# Side-chain swaps in an antibody Fv against a PB1 domain-containing protein

The target was a PB1 domain-containing protein from Opisthorchiidae.

Target sequence: MPVVKIHLKLPEPKKPEVCRWTPNKPLNDLTIKDIHNRCEKMDDGTYDNYSIRWNDGTDMCLITNNDQLREAIRLQRAKIKDTEEEFSFYVEAHPPVKSAGGRPAARPR

Starting Fv, numbered sequentially along each chain: VH: QVQLQQSDAELVKPGASVKISCKASGYTFTRSVMHWVKQKPEQGLEWIGYIYPGNGATKYNEKFKGKATLTADKSSSTAYMQLNSLTSEDSAVYFCKMGGKHYWGQGTTLTVSS VL: DIVMTQSQKFMSTSLGNRVSVTCKASQNDDIVVAWFQQKPGQSPKTLIYSDNNRASGVPDRFTGSGSGTDFTLTINNVQSEDLAEYFCQQRSGGKLTFGGGTKLEIK

A model of the two together, with the target as the first chain:
């Protein structure tokens, strides 16, 4: 199982943290929830709101759903092949967000 | 140094409402979530929800939506849980619990009796 | 929601023994696990947080281990003051779920 490096930026005054993690599932099965839960271990459950990015060599690309995560893994795998580089994600922790007021709308799908 | 001091035990009638308080000290109240947990006699622990006092954000266990309302007063460093439409099923010990480092209040016993 | 199951509700042991309290998650979601001790008439006390980190003031004879769906609290060299109920807790997306508890009796 490949090692994943998580670069976690915490709200001030906490310093950024980095950890190396070997997931207990294949990377193609990895979800945003898995990354969020790993970050919750790093911040002792203080935050549950994270934004995830990866560096494609030029830009810090946002990951907001599992399809984007899978694409990021696919592209990183090709980029780091035959190198000593590891899979990396850059995560920023945020304070919890207020829920929108009112009732949930009916879901059409 | 973290202390979570909860309000005294309550004896109430079915149909009433109650508001339980949790006064925090020894940490920055506005920068940590405050959880609420239910424990019935001889039973396990059940998560109700949390509030983040810094901005009032809440998250609830679906089972407790409509039953529990979580609020916080930043000026007094006090979190509150209101329970509505009380029934005998609401009789329990209720704990506040700090998110980071997992400190617990002493518990507040609620007895709902006719 | 993830269900946490502690299949043994009661355990009995002798002083000095090693015991293992187990907890099983219903899904493999890389959850965050904590362990609590609760003595009669008291609030829970945190023993282990974030899977294997001991809380301040907790003796090193308490250890947390496991991954995936299977988690264990190990108590080495059991002492008389360890008479208590032990709960696992998971955290995922800020939500908490607790195991049903394991009561440890010491002969």
């Amino acid at each position: 199982m490949p090692v994943v490096k998580i670069h976690l930026k915490l709200p001030e005054p906490k310093k950024p943290e980095v950890c190396r993690w070997t997931p207990n599932k294949p990377l193609n099965d990895l979800t945003i929830k898995d990354i969020h839960n790993r970050c919750e271990k790093m911040d002792d459950g203080t935050y549950d709101n994270y934004s995830i990015r990866w560096n494609d060599g030029t830009d810090m690309c946002l990951i907001t759903n599992n399809d984007q995560l899978r694409e990021a893994i696919r592209l990183q795998r090709a980029k780091i092949k035959d190198t000593e580089e590891e899979f990396s994600f850059y995560v920023e922790a945020h304070p919890p967000v207020k829920s929108a007021g009112g009732r949930p709308a009916a879901r059409p799908r | 140094q973290v202390q979570l001091q909860q309000s005294d035990a309550e004896l109430v009638k079915p149909g009433a409402s109650v508001k339980i308080s949790c006064k925090a000290s020894g940490y920055t109240f506005t920068r940590s979530v405050m959880h609420w947990v239910k424990q019935k006699p001889e039973q396990g622990l059940e998560w109700i929800g949390y509030i983040y006092p810094g901005n009032g954000a809440t998250k609830y266990n679906e089972k407790f939506k409509g039953k529990a309302t979580l609020t916080a007063d930043k000026s007094s460093s006090t979190a509150y849980m209101q329970l509505n439409s009380l029934t005998s099923e609401d009789s329990a010990v209720y704990f506040c619990k700090m998110g980071g480092k997992h400190y617990w209040g002493q518990g507040t016993t609620l007895t709902v009796s006719s | 929601d993830i269900v946490m199951t502690q299949s043994q509700k009661f355990m009995s042991t002798s002083l000095g023994n090693r015991v293992s309290v187990t907890c099983k998650a219903s899904q493999n979601d890389d959850i965050v696990v904590a362990w609590f001790q609760q003595k009669p008439g008291q609030s829970p006390k945190t023993l282990i947080y974030s899977d294997n980190n001991r809380a301040s003031g907790v003796p090193d004879r308490f250890t947390g281990s496991g991954s995936g769906t299977d988690f264990t609290l190990t108590i080495n060299n059991v002492q008389s003051e360890d008479l208590a109920e032990y709960f696992c807790q998971q955290r995922s997306g800020g939500k908490l779920t607790f195991g049903g508890g394991t009561k440890l009796e010491i002969k």

Every structure here was computed, and every binding outcome was inferred from those structures rather than measured.

## Step 1: Glycine in place of heavy Tyr52 and alanine in place of heavy Gly99

Predicted affinity decreased sharply, so the starting design remained the baseline. Heavy Tyr52, in CDR-H2, had rested against target Pro95 and Pro96, while heavy Gly99, in CDR-H3, had grazed target Asp44. The variant could not be placed reliably. Aromatic rings pack well against proline, making the lost ring a plausible cause, though neither swap was tested alone.

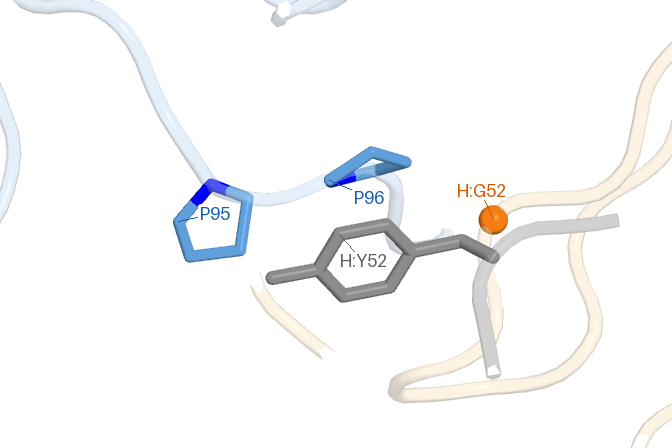
Glycine in place of heavy Tyr52, with the old side chain gray, the new residue orange, and target Pro95 and Pro96 blue. Each close-up shows one of several predicted models, with close polar atoms joined by dashes; the text counts only contacts that most of the models share.

## Step 2: Tyrosine in place of light Asp30

This swap decreased predicted affinity and was dropped. The CDR-L1 aspartate had formed salt bridges with Arg38 and Lys41 on a target helix. Tyrosine lay against target Trp21 instead, and the backbone of light Ile31 lost its hydrogen bond to target Lys41. In this setting, the new packing apparently did not repay the lost polar contacts.

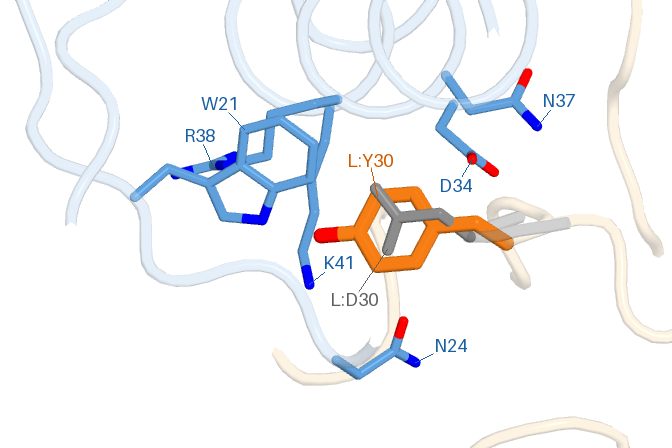
Tyrosine in place of light Asp30, with target Trp21, Arg38 and Lys41.

## Step 3: Tyrosine in place of both heavy Ser32 and light Asp30, and alanine in place of light Val32

Predicted affinity increased, and all three swaps entered the baseline. In CDR-H1, heavy Tyr32 reached target Thr46, where serine had made no lasting contact. Light Tyr30 now nestled against target Trp21, Pro23, Asn24, Lys25 and Asp34, hydrogen-bonding to the Asn24 side chain and the backbone of Asn24 and Lys25. Light Ala32 kept valine's contact with target Lys41 but not with Glu40.

The same light-chain tyrosine thus sat differently than in step 2. The smaller alanine nearby may have let the loop settle, but the heavy-chain swap could also explain the gain.

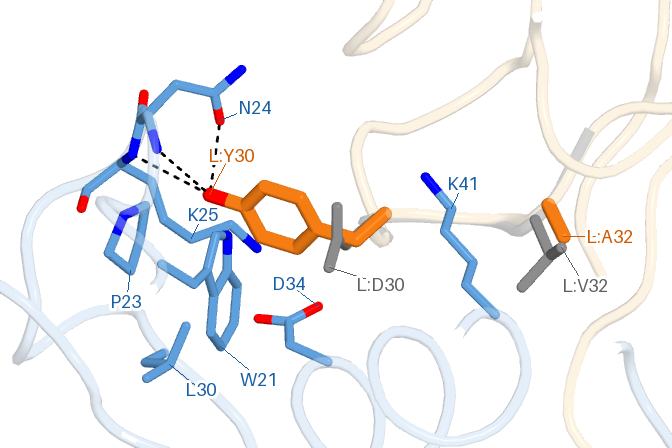
Tyrosine in place of light Asp30 and alanine in place of light Val32, with target Trp21, Asn24, Lys25 and Lys41.

## Step 4: Asparagine in place of heavy Tyr32, isoleucine in place of light Asp51 and lysine in place of light Gly94

A large decrease in predicted affinity ruled out this set, and no dependable pose emerged. In the baseline, heavy Tyr32 had met target Thr46, light Asp51 in CDR-L2 had paired with target Lys41, and light Gly94 in CDR-L3 had brushed target Glu40 and Asp48. Lost packing, a lost salt bridge or crowding by lysine could each have contributed.

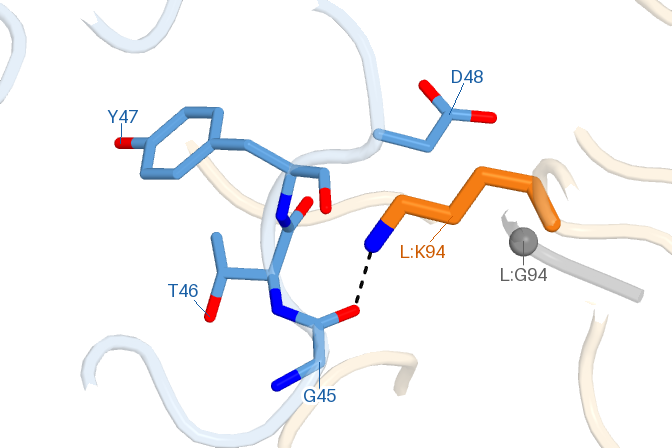
Lysine in place of light Gly94, with target Gly45 through Asp48.

## Step 5: Tyrosine in place of heavy Ala57

This single swap decreased predicted affinity steeply, and alanine stayed. Both residues lay against target Pro96, Val97 and Lys98, so the larger CDR-H2 side chain found no new partner. Elsewhere, light Ser50 lost its hydrogen bond to target Asp44. The ring may have nudged the interface, but the contacts do not fully explain so large an effect.

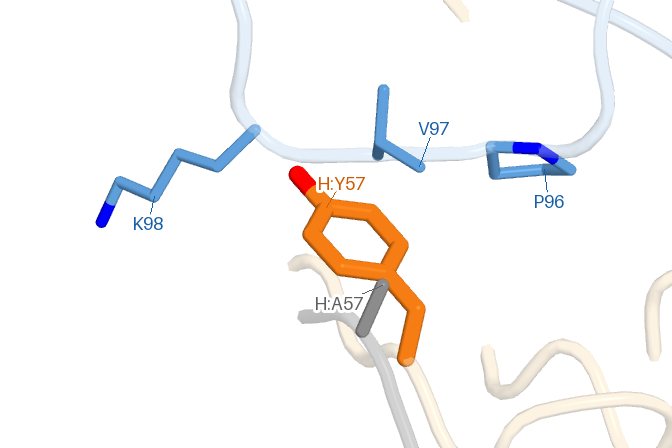
Tyrosine in place of heavy Ala57, with target Pro96, Val97 and Lys98.

## Step 6: Serine in place of heavy Tyr50, histidine in place of light Asp29 and arginine in place of light Tyr30

The baseline held, as predicted affinity decreased greatly. Heavy Tyr50, in CDR-H2, had hydrogen-bonded to target Asp48, light Asp29 had formed a salt bridge with target Lys33, and light Tyr30 had covered the patch around target Trp21. With the variant's placement uncertain, the costs of these swaps could not be separated.

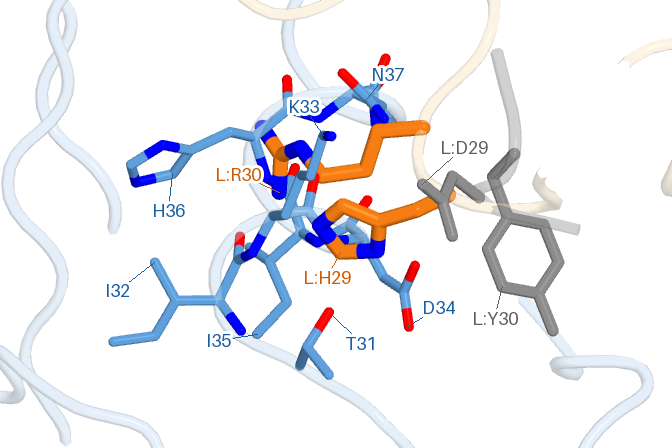
Arginine in place of light Tyr30 and histidine in place of light Asp29, overlaid on the earlier pose with target Lys33, Asp34 and Asn37.

## Step 7: Isoleucine in place of heavy Tyr52, tryptophan in place of light Asn28 and tyrosine in place of light Asp51

Predicted affinity decreased sharply, and nothing was kept. Heavy Tyr52 had covered target Pro95 and Pro96, light Asn28 had hydrogen-bonded to target Asn24 and Lys25, and light Asp51 had paired with target Lys41. Bulky rings may have suited those polar light-chain sites poorly, though no trustworthy pose was available to show it.

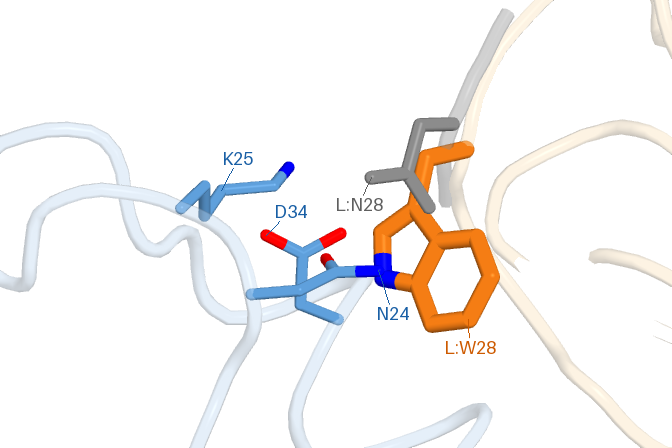
Tryptophan in place of light Asn28, overlaid on the earlier pose with target Asn24, Lys25 and Asp34.

## Step 8: Lysine in place of light Tyr30

With lysine, predicted affinity decreased, so tyrosine was retained. The ring's packing and hydrogen bonds gave way to no stable contact, and the binder shifted. Heavy Asn55 gained a bond to target Lys98 and heavy Lys101 reached target Asp44, but heavy Tyr50 and Lys59 lost their bonds to target Asp48, as did light Asn28 to target Asn24. The ring probably helped fix the whole binder's orientation.

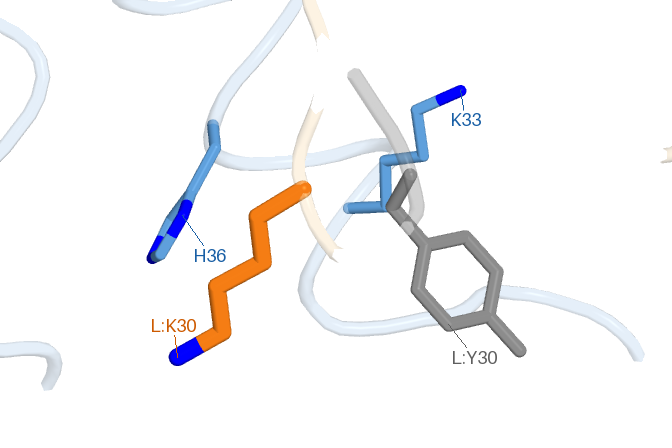
Lysine in place of light Tyr30, with the old binder overlaid on the new pose beside target Lys33 and His36.

## Step 9: Aspartate in place of heavy Arg31 and leucine in place of light Asp29

The pair greatly decreased predicted affinity and was discarded. Heavy Arg31, in CDR-H1, had only skimmed target Pro13 and Thr46. Light Asp29 had paired with target Lys33 and bonded through its backbone to Asn37, despite the like charge of nearby Asp34. The variant had no well-defined pose, and either the charge reversal or the lost salt bridge may have mattered.

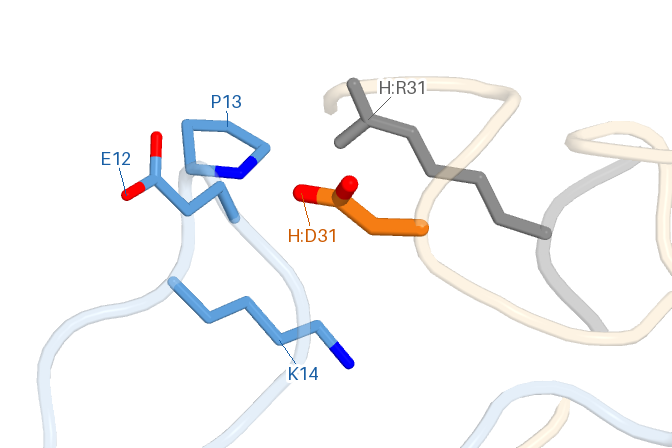
Aspartate in place of heavy Arg31, with target Glu12, Pro13 and Lys14.

## Step 10: Aspartate in place of light Ser50 and valine in place of light Ser92

Predicted affinity decreased, leaving the baseline unchanged. The serines, in CDR-L2 and CDR-L3, had hydrogen-bonded to target Asp44 and Asn37 respectively. Their replacements, whose side chains cannot normally donate such bonds, made only glancing contact. Heavy Arg31 and light Arg91 gained contacts, but apparently too little to offset these losses and others at heavy Tyr32 and light Tyr30.

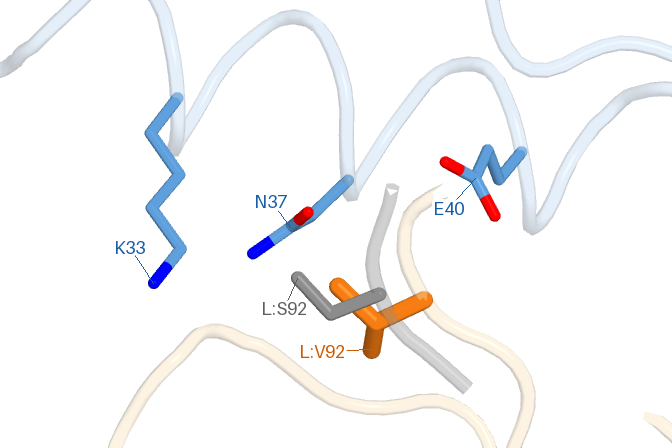
Valine in place of light Ser92, with target Lys33, Asn37 and Glu40.

## Step 11: Histidine in place of both heavy Asn55 and heavy Lys59, and serine in place of heavy Gly100

These swaps decreased predicted affinity and were set aside. In CDR-H2, heavy His55 preserved the hydrogen bond to the target Pro96 backbone, but heavy His59 lost the salt bridge to target Asp48. Heavy Ser100 pressed on target Asp44, which glycine had hardly touched, and its CDR-H3 neighbours gained hydrogen bonds there. Light Ser92 lost its bond to target Asn37. Replacing lysine's charge with mostly neutral histidine was one likely cost.

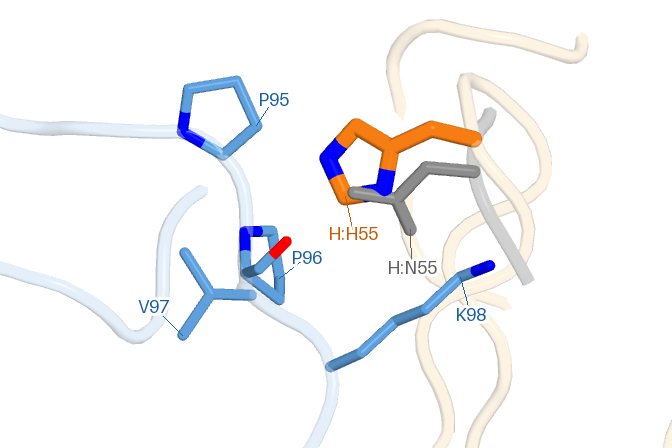
Histidine in place of heavy Asn55, with target Pro95 through Lys98.

## Step 12: Tyrosine in place of light Gly93

Predicted affinity increased, making this variant the baseline. The CDR-L3 tyrosine kept glycine's backbone hydrogen bond to target Glu40 and added packing against Lys33 and His36 on the helix. Light Gly94 gained a bond to target Glu40 and heavy Asn55 to target Lys98, while light Arg91 lost its bond to the Glu40 backbone. The ring probably helped by covering helix surface beyond glycine's reach.

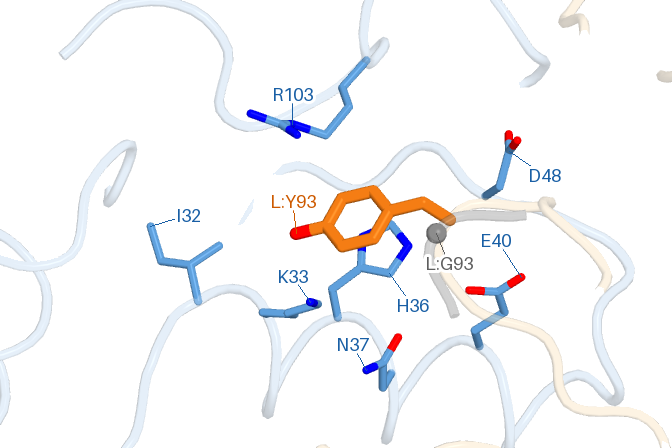
Tyrosine in place of light Gly93, with target Lys33, His36 and Glu40.

## Step 13: Threonine in place of light Tyr49 and glutamine in place of light Arg91

Together these increased predicted affinity, and both were carried forward. In the framework, light Thr49 scarcely reached target Asp44, on which tyrosine had rested. In CDR-L3, light Gln91 traded arginine's salt bridge with target Glu40 for a hydrogen bond, kept its packing, and bonded to the target Gly45 backbone. Light Ile31 lost its backbone bond to target Lys41. The shorter amide may have fitted better, although neither swap was isolated.

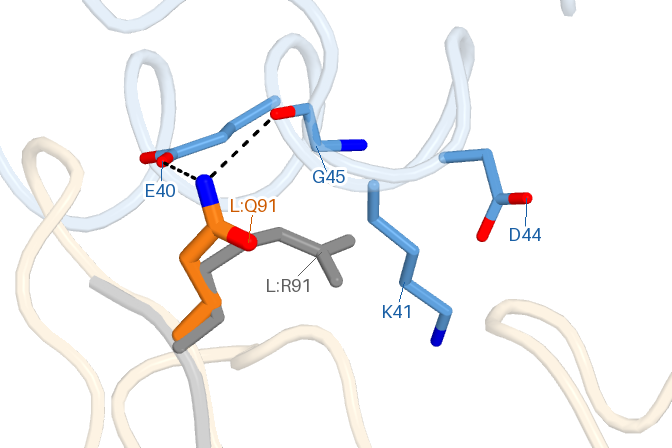
Glutamine in place of light Arg91, with target Glu40, Asp44 and Gly45.

## Step 14: Valine in place of light Ile31 and serine in place of light Asp51

The result was a decrease in predicted affinity, and the baseline stood. Light Val31, in CDR-L1, sat more closely against target Asn37 than isoleucine had, but light Ser51 gave up both the packing and the salt bridge with target Lys41. The missing charge seemed the likelier cause, consistent with steps 4 and 7.

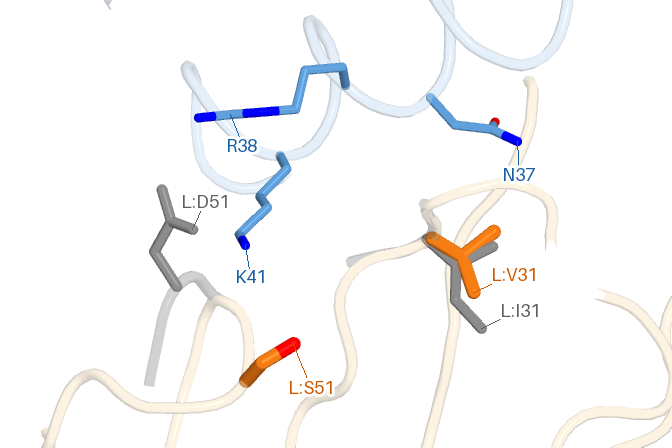
Valine in place of light Ile31 and serine in place of light Asp51, with target Asn37, Arg38 and Lys41.

## Step 15: Asparagine in place of light Thr49 and histidine in place of light Tyr93

Predicted affinity decreased steeply, so neither swap was kept. Light Asn49 lost only a faint contact with target Asp44. Light His93 retained tyrosine's partners and even added a hydrogen bond to target His36. The contacts do not account for this result.

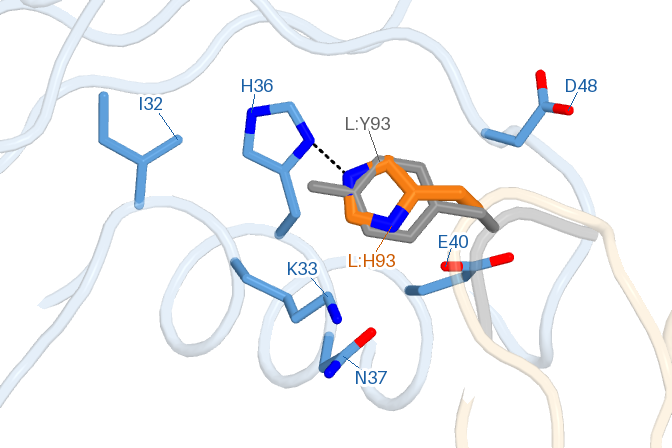
Histidine in place of light Tyr93, with target Lys33, His36 and Glu40.

## Step 16: Glutamate in place of heavy Tyr50 and arginine in place of light Tyr93

A sharp decrease in predicted affinity left the baseline intact. Heavy Tyr50 had engaged target Asp48 and Pro96, and light Tyr93 had covered target Lys33 and His36. The variant's position was unresolved, but the old pose would have put glutamate near Asp48 and arginine near Lys33, suggesting repulsion at both sites.

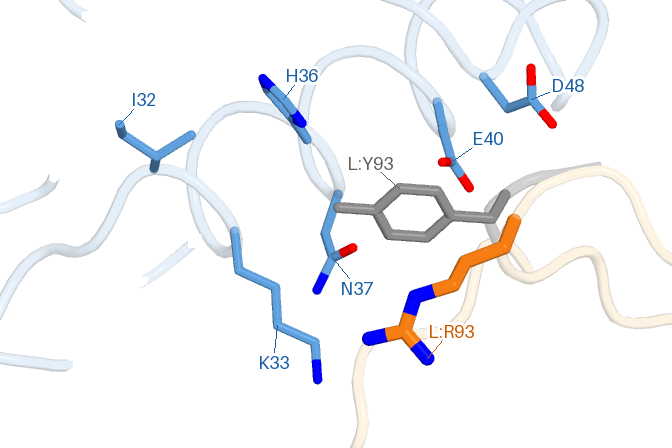
Arginine in place of light Tyr93, with target Lys33, His36 and Glu40.

## Step 17: Aspartate in place of heavy Tyr50, histidine in place of heavy Gly100 and arginine in place of light Gln27

Predicted affinity decreased, and the set was dropped. Heavy His100 turned a marginal contact with target Thr46 into packing and a hydrogen bond. However, heavy Asp50 lost tyrosine's contacts and faced target Asp48, while light Arg27 in CDR-L1 brought positive charge near target Lys33, which glutamine had merely brushed. Heavy Ala57 also left target Val97. The like charges probably outweighed the gain.

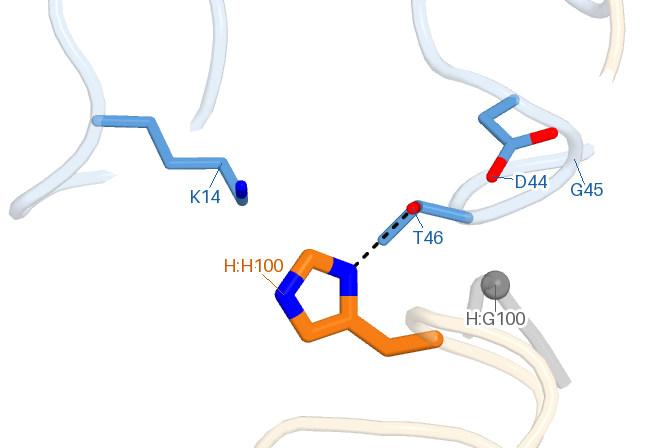
Histidine in place of heavy Gly100, with target Asp44, Gly45 and Thr46.

## Step 18: Histidine in place of both heavy Tyr32 and heavy Tyr50, and serine in place of light Asn28

This combination greatly decreased predicted affinity and was not adopted. The three positions kept only faint contact with their respective target partners, Thr46, Asp48 and Asn24, and light Tyr30 lost its bond to the target Lys25 backbone. The shorter side chains apparently lacked the reach to sustain the earlier packing and hydrogen bonds.

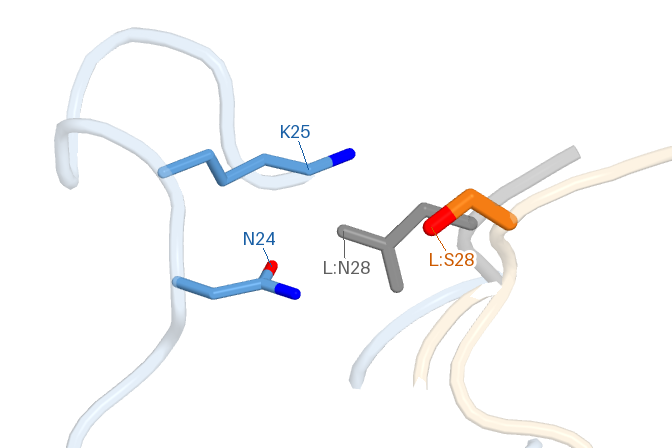
Serine in place of light Asn28, with target Asn24 and Lys25.

## The final design and what the predictions favor

The baseline from step 13 was the best overall, with a confidently modelled interface and a large increase in predicted affinity over the start. Its new residues were heavy Tyr32 and light Tyr30, Ala32, Thr49, Gln91 and Tyr93.

Final Fv: VH: QVQLQQSDAELVKPGASVKISCKASGYTFTRYVMHWVKQKPEQGLEWIGYIYPGNGATKYNEKFKGKATLTADKSSSTAYMQLNSLTSEDSAVYFCKMGGKHYWGQGTTLTVSS VL: DIVMTQSQKFMSTSLGNRVSVTCKASQNDYIAVAWFQQKPGQSPKTLITSDNNRASGVPDRFTGSGSGTDFTLTINNVQSEDLAEYFCQQQSYGKLTFGGGTKLEIK

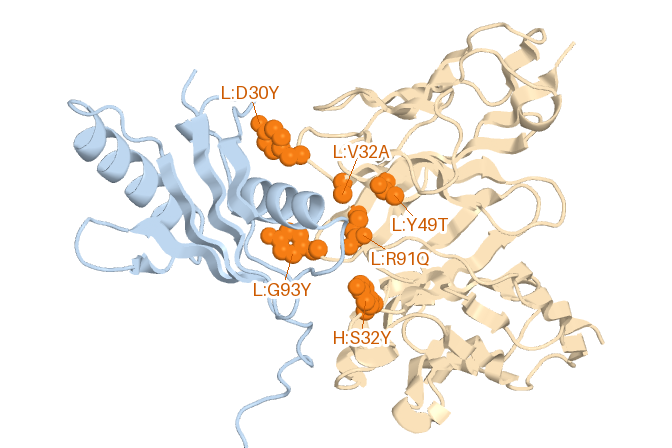
The final complex, with the target pale blue, the binder pale orange and the side chains that differ from the start as orange spheres.

The predictions favored tyrosines across the interface: light 30 by target Trp21, Asn24 and Lys25, light 93 on target Lys33 and His36, heavy 32 on target Thr46, and heavy 50 and 52 by target Asp48, Pro95 and Pro96. Only light Tyr93 increased predicted affinity as a lone swap. Light Tyr30 was favored in the company of light Ala32 and heavy Tyr32.

Around these rings, the favored designs matched the target's charges, with light Asp29 at Lys33, light Asp51 at Lys41 and heavy Lys59 at Asp48. Neutral polar side chains at light Asn28, Ser50, Gln91 and Ser92 supplied hydrogen bonds. Most of this evidence came from combined swaps, so individual contributions remained uncertain.

The predictions argued against a bulky ring at heavy 57, lysine at light 30, acids facing target Asp48, bases facing target Lys33, and trading established salt bridges or tyrosine contacts for modest gains elsewhere.